Q: The target is 50S ribosomal protein L9 from Pseudomonas.

Target sequence: DSRAAQLAELEVTITATAGDEGKLFGSIGTHDIADALTASGVEVQKSEVRLPNGTIRNVGEFDVAVHLHAEVEATVRVVVVAA

Starting minibinder: SPEEIERLIREYEPELRRLAAEVDPETTAHVSRLMANLLDADQTAGEHIQDALDVAELFRLQAAKRSGEAARILRELARLLERLAEEIRRIAAQ

In silico complex, binder last:
Amino acid sequence: DSRAAQLAELEVTITATAGDEGKLFGSIGTHDIADALTASGVEVQKSEVRLPNGTIRNVGEFDVAVHLHAEVEATVRVVVVAA
Amino acid sequence: SPEEIERLIREYEPELRRLAAEVDPETTAHVSRLMANLLDADQTAGEHIQDALDVAELFRLQAAKRSGEAARILRELARLLERLAEEIRRIAAQ
Repeated sequence: DSRAAQLAELEVTITATAGDEGKLFGSIGTHDIADALTASGVEVQKSEVRLPNGTIRNVGEFDVAVHLHAEVEATVRVVVVAA
Repeated sequence: SPEEIERLIREYEPELRRLAAEVDPETTAHVSRLMANLLDADQTAGEHIQDALDVAELFRLQAAKRSGEAARILRELARLLERLAEEIRRIAAQ
């Protein structure tokens, strides 16, 4: 029930292998994001993470929706950086 | 079908992991992460195709920077991933 408040204040960084222009060699999916959020202290299942535009394929900053309950949604900032 | 694509991916997994282990732990990690993406039922065939091709490109770039057996294995890994992507494309077009 407090996960929404925790997620709203949370920023997670995912390090990935990328090319010269920031394209990822392999994409970041909902399971990667759920694992990162859980490792940061907020238990999140991959089924709760929404990526309506598909997996993340570039470095950058992304606001990712997490649907906790039918009427409860939080947005978490995911930062993808080159390794 | 999604079931056919999953079966195909699982058929490729053992050899990909075996070859990656012969190179180094970083290559193994790339294959492990790729397998997690390819076996995610929520991702599309198009995403699977692109992921496989992206990692194949990485392995070809790494092979160009190496020599000997490691370079050969990295090129073989890349070829396997390119074949996997082509087979996924064929199944998805049915």

All structures and binding outcomes here come from computation, not measurement.

The first round is D40S/E47K. Binder loop residue Asp40 forms a salt bridge with target Lys46, while Glu47, in helix 3, hydrogen-bonds to target Thr55 and Arg57 through backbone atoms. Does the change favour or disfavour binding?

A: It is predicted to disfavour binding, so the start remains the incumbent. Ser40 only grazes target Lys46, and binder Asp42 loses its bridge there too. Lys47 keeps the Arg57 bond but trades the target's Thr55 backbone for Asn53. Lost charge pairing may explain the decline.

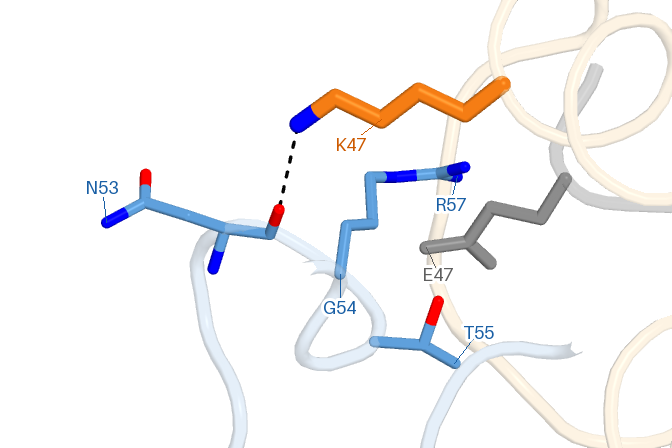
E47K is shown near target Asn53, Thr55 and Arg57, with the old side chain gray, the new one orange and target residues blue. Here and below, any dashes link polar atoms that lie close in one sampled model; only those that persist from model to model count as bonds in the text.

Q: Binder loop residue Asp42 pairs with target Lys46. Asp51, in helix 3, hydrogen-bonds to target Ser27 and bridges to target Arg57. Does D42Q/D51T bring stronger binding?

A: No, predicted binding weakens greatly, and no reliable bound arrangement emerges. Removing acids that face positive charges probably hurts, though neither substitution is isolated.

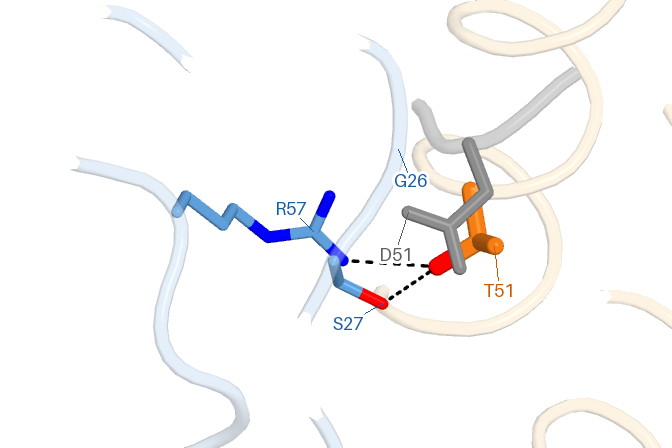
D51T is shown with target Gly26, Ser27 and Arg57.

Q: Binder loop residue Ala41 has no lasting target contact, while Glu57, in helix 3, pairs with target Lys23 and rests against Phe25. Does A41P/E57R bind less or more avidly?

A: More avidly, by prediction, and it becomes the incumbent. Pro41 also makes no lasting contact, and binder Arg57 keeps only target Phe25. The contacts don't explain the gain, though proline might stiffen the loop.

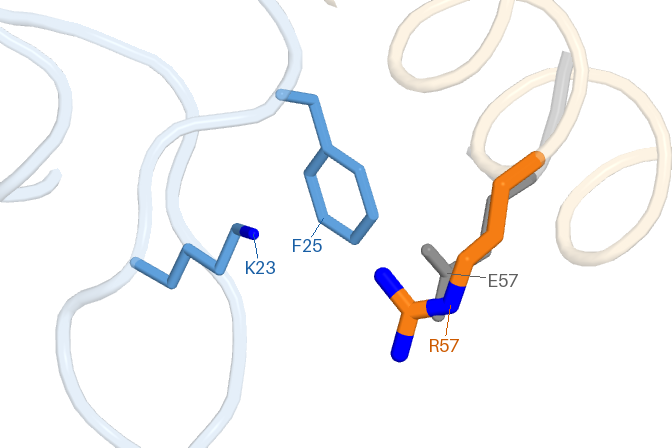
E57R is shown with target Lys23 and Phe25.

Q: Binder loop residue Gln43 lies against target Thr55, and binder Arg57 against target Phe25. A colleague asks whether Q43S/R57L binds more poorly or more strongly. Your opinion?

A: Much more poorly, the prediction says. Leu57 still meets target Phe25, but Ser43 scarcely reaches Thr55, and binder Asp42 loses target Lys46. Serine may be too short to seat the loop, though leucine could share the blame.

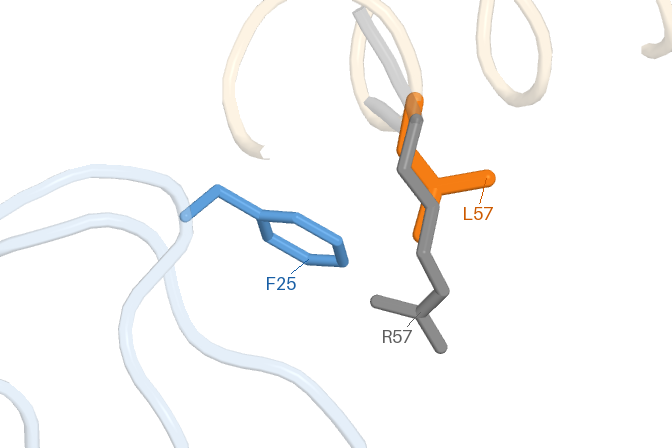
R57L is shown beside target Phe25.

Q: In helix 3, binder Glu47 bonds to target Thr55 and Arg57, and Asp51 to target Ser27 and Arg57. Verdict on E47L/D51Y?

A: Highly detrimental to predicted binding. The variant cannot be placed with confidence, plausibly because leucine and bulky tyrosine cannot reproduce the acids' polar bonds.

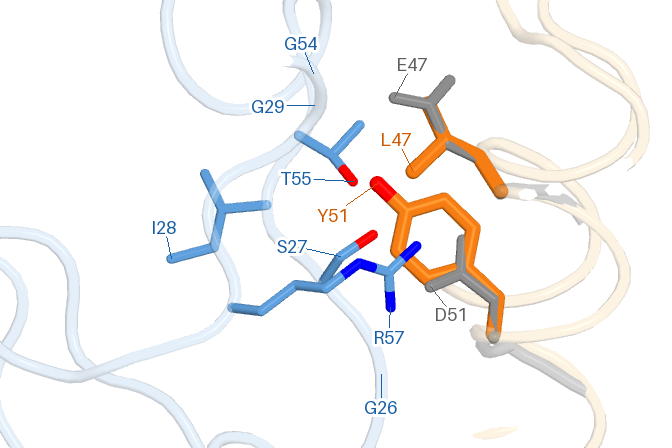
E47L/D51Y is laid onto the earlier design's pose near target Ser27, Thr55 and Arg57.

Q: Binder Asp54, in helix 3, touches target Phe25 and pairs with target Arg57. Does D54Y favour or disfavour binding?

A: It strongly disfavours modelled binding, leaving no dependable pose. Tyrosine removes the charge and probably crowds the target loop around Phe25.

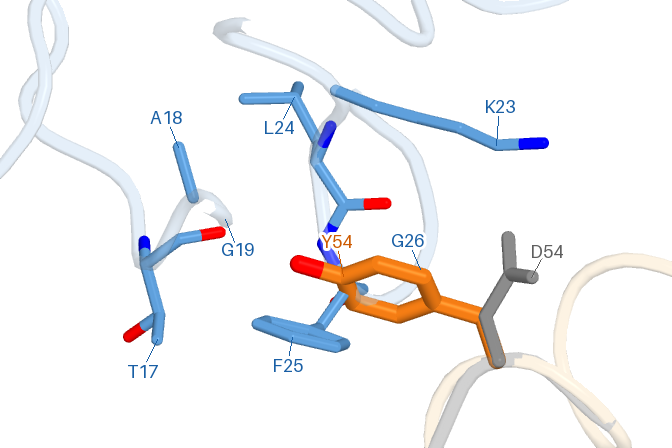
D54Y is laid onto the earlier design's pose near target Lys23, Phe25 and Gly26.

Q: D54E changes that same aspartate beside target Phe25 and Arg57. Does it bring stronger binding than the incumbent's?

A: No, computed binding weakens sharply. Glu54 bridges to target Lys23 and Arg57 and bonds to the Gly26 backbone, but binder Asp40 and Asp42 lose target Lys46, and binder His30 loses target Thr17. The longer side chain may shift the whole binder, gaining local contacts at the expense of distant ones.

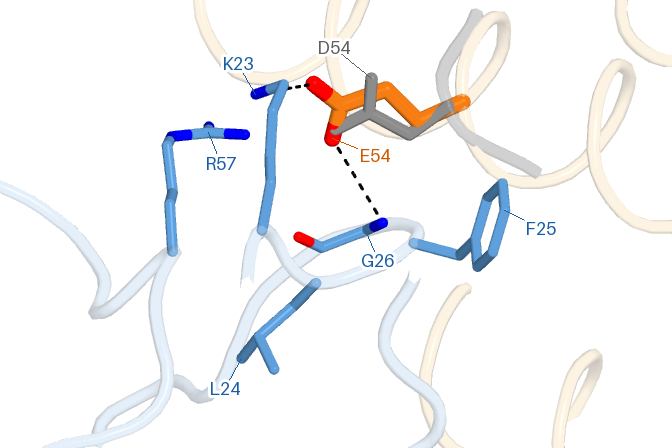
D54E is shown with target Lys23, Phe25, Gly26 and Arg57.

Q: Binder Arg33, in helix 2, bonds to the target's Ser27 backbone and pairs with its Asp32, while Asp51 holds target Ser27 and Arg57. Does R33K/D51A bind less or more avidly?

A: Far less avidly in the prediction, with no trustworthy placement. Lysine keeps its position's charge whereas alanine abandons the side-chain bonds, so losing Asp51 is the likelier cause, though unproven.

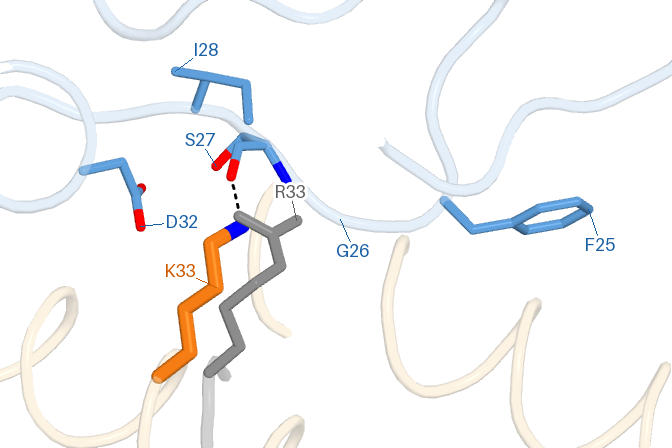
R33K is shown with target Gly26, Ser27 and Asp32.

Q: In helix 3, binder His48 has no persistent target contact, and binder Arg57 leans on target Phe25. My colleague wonders whether H48I/R57E binds more strongly or more poorly. Which is it?

A: It is expected to bind far more poorly. Ile48 makes no steady contact, Glu57 keeps target Phe25, and binder His30 loses target Thr17. These modest changes don't explain so large a drop.

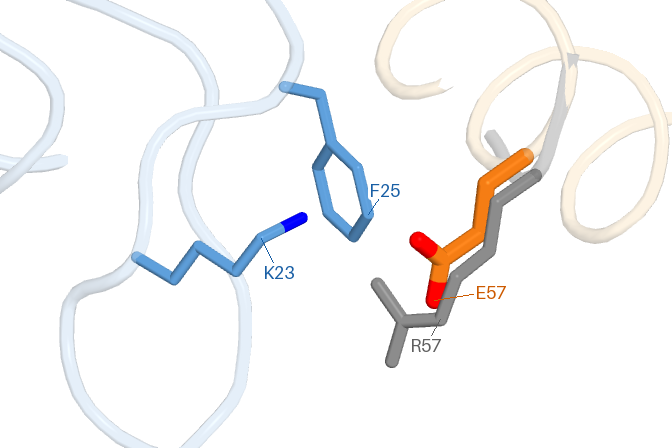
R57E is shown with target Lys23 and Phe25.

Q: Binder Glu47 bonds to target Thr55 and Arg57, and Leu58, also in helix 3, sits against target Phe25. Verdict on E47Q/L58F?

A: Very detrimental, as modelled. Phe58 contacts target Thr17 and Phe25, but Gln47 merely brushes target Gly54, Thr55 and Arg57. Binder Asp42 loses target Lys46, and Asp51 loses the target's Ser27 backbone. Weaker polar anchoring may outweigh any added packing.

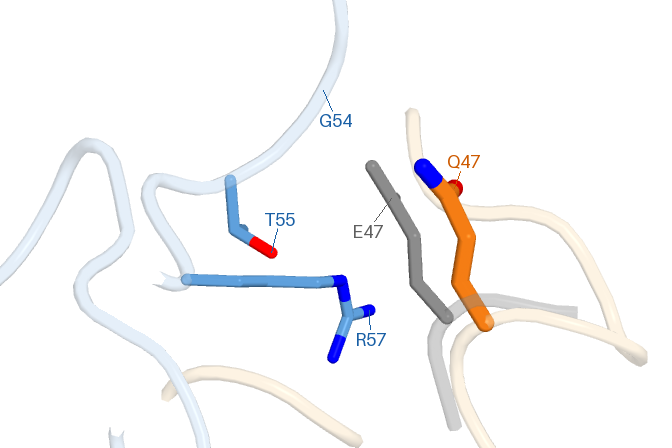
E47Q is shown with target Gly54, Thr55 and Arg57.

Q: Binder Ala36, in helix 2, hardly reaches target His31, while binder Arg57 rests on target Phe25. Does A36Q/R57E favour or disfavour binding?

A: It favours predicted binding, and both substitutions carry forward. Gln36 settles against target His31, and the restored Glu57 pairs with target Lys23 while keeping Phe25. Fuller packing and charge pairing could both help. R57E also appeared with H48I, without that bridge, so its company seems to matter.

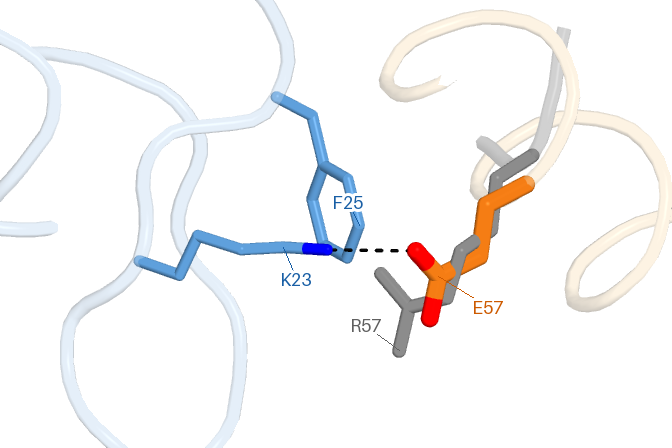
R57E is shown beside target Lys23 and Phe25.

Q: Binder Arg33 still engages the target's Ser27 backbone and Asp32. Does R33H bring stronger binding?

A: Yes, stronger binding is predicted, making this the incumbent. His33 hydrogen-bonds to target Asp32 and nestles against it, although the salt bridge goes and neither it nor binder Asp51 bonds to the target's Ser27 backbone. A compact ring may fit here better than flexible arginine.

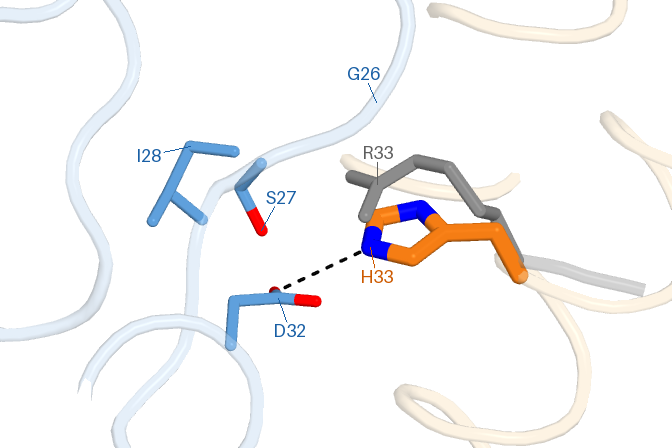
R33H is shown with target Ser27 and Asp32.

Q: Binder Gln43 contacts target Thr55, and Leu58 now contacts target Thr17 and Phe25. Does Q43H/L58W bind less or more avidly?

A: Less avidly, by computation. His43 and Trp58 keep those partners, while binder His30 and Gln36 gain hydrogen bonds to target Thr17 and Asp32, respectively. The contacts leave the decline unexplained.

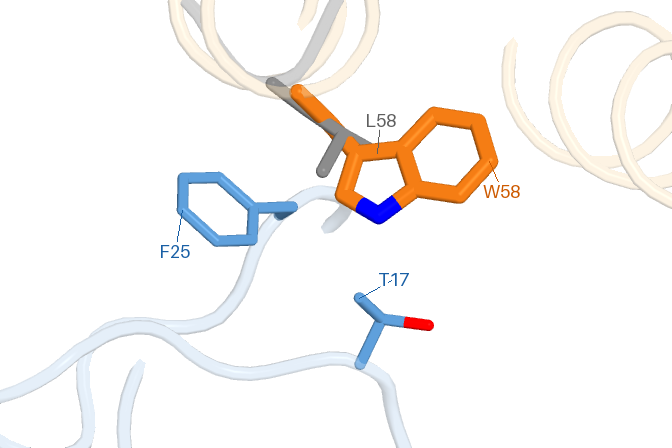
L58W is shown with target Thr17 and Phe25.

Q: Binder Asp51 engages target Ser27 and Arg57, and Asp54 bridges to target Lys23 and Arg57. Would you tell my colleague that D51M/D54L binds more poorly or more strongly?

A: Far more poorly, according to the prediction. No convincing complex emerges, probably because hydrophobic side chains leave those positive target residues without their partners.

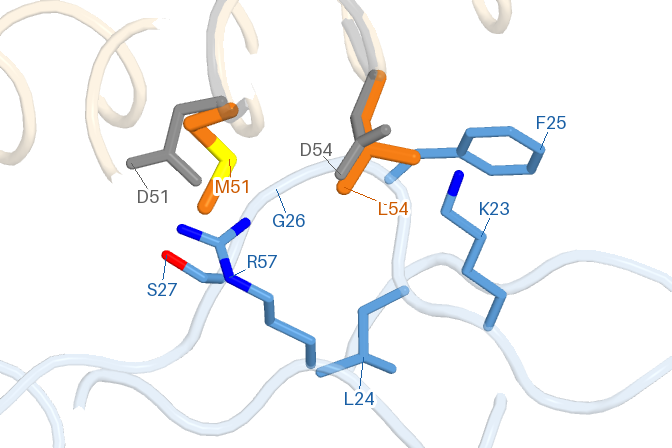
D51M/D54L is laid onto the earlier design's pose near target Lys23, Ser27 and Arg57.

Q: In the binder loop, Asp42 pairs with target Lys46. Verdict on D42L?

A: Detrimental to expected binding. Leu42 gives up the salt bridge and only skims target Thr30. As a lone substitution, it suggests that the charge here is useful.

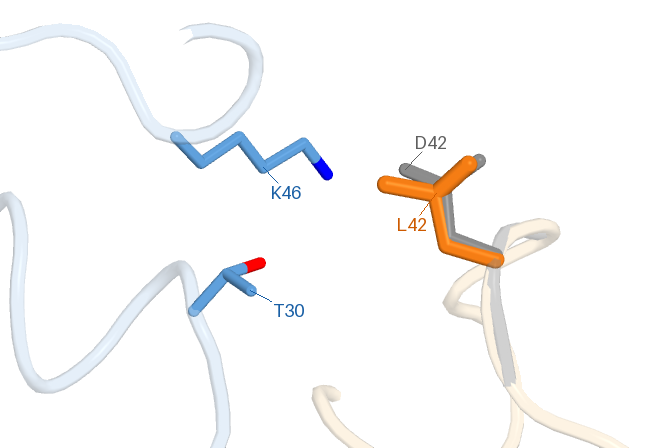
D42L is shown with target Thr30 and Lys46.

Q: D42Q/L61Q changes that same partner of target Lys46, along with binder Leu61, which meets target Phe25 from helix 3. Does it favour or disfavour binding?

A: It heavily disfavours predicted binding. Gln42 bonds to the target's Lys46 backbone, and Gln61 nearly loses target Phe25. Binder Asp40 trades target Lys46 for Thr30, and Glu57 loses target Lys23. Lost charge pairing and poorer hydrophobic packing may both contribute.

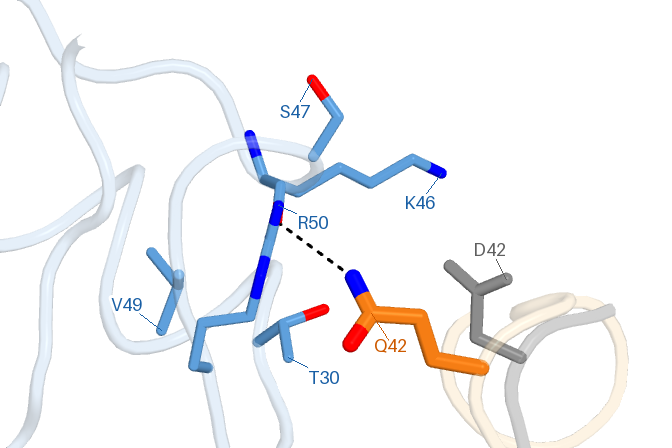
D42Q is shown with target Thr30, Lys46 and Ser47.

Q: Which design is best overall?

A: The incumbent from the R33H round, which differs from the start by R33H/A36Q/A41P, with position 57 back at glutamate. It is predicted to bind far better than the start, with a confidently modelled interface.

Final sequence: SPEEIERLIREYEPELRRLAAEVDPETTAHVSHLMQNLLDPDQTAGEHIQDALDVAELFRLQAAKRSGEAARILRELARLLERLAEEIRRIAAQ

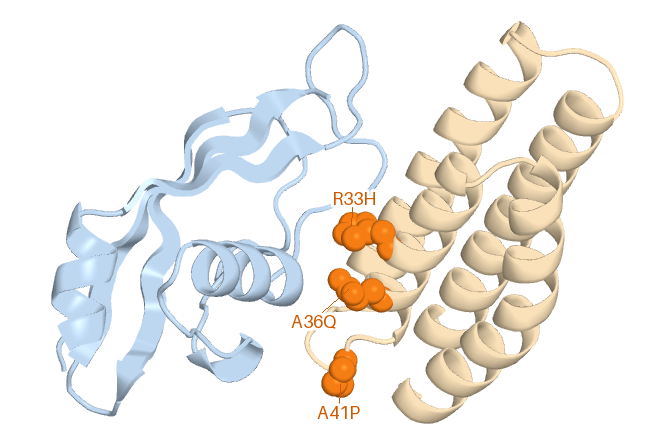
The final complex shows the target in pale blue and the binder in pale orange, with the R33H/A36Q/A41P side chains as orange spheres.

Q: What does this target want from a binder?

A: The predictions favour acids facing its positive residues. In helix 3, binder Asp51 meets target Ser27 and Arg57, Asp54 meets target Lys23 and Arg57, and Glu47 reaches the target's Thr55 backbone. In the binder loop, Asp40 and Asp42 pair with target Lys46. The case for Asp54 is clearest, since even glutamate fares badly. Every variant lacking Asp51 also fares badly, though each carries another substitution.

Around those acids, the predictions favour binder His33 against target Asp32 and, less certainly, Gln43 against target Thr55 and leucines at 58 and 61 against target Phe25. Binder Gln36 and Pro41 belong to improved designs, but neither is isolated, and such designs carry either glutamate or arginine at 57.

The predictions argue against neutralising the anchoring acids, lengthening position 54, or assuming that added contacts mean tighter predicted binding.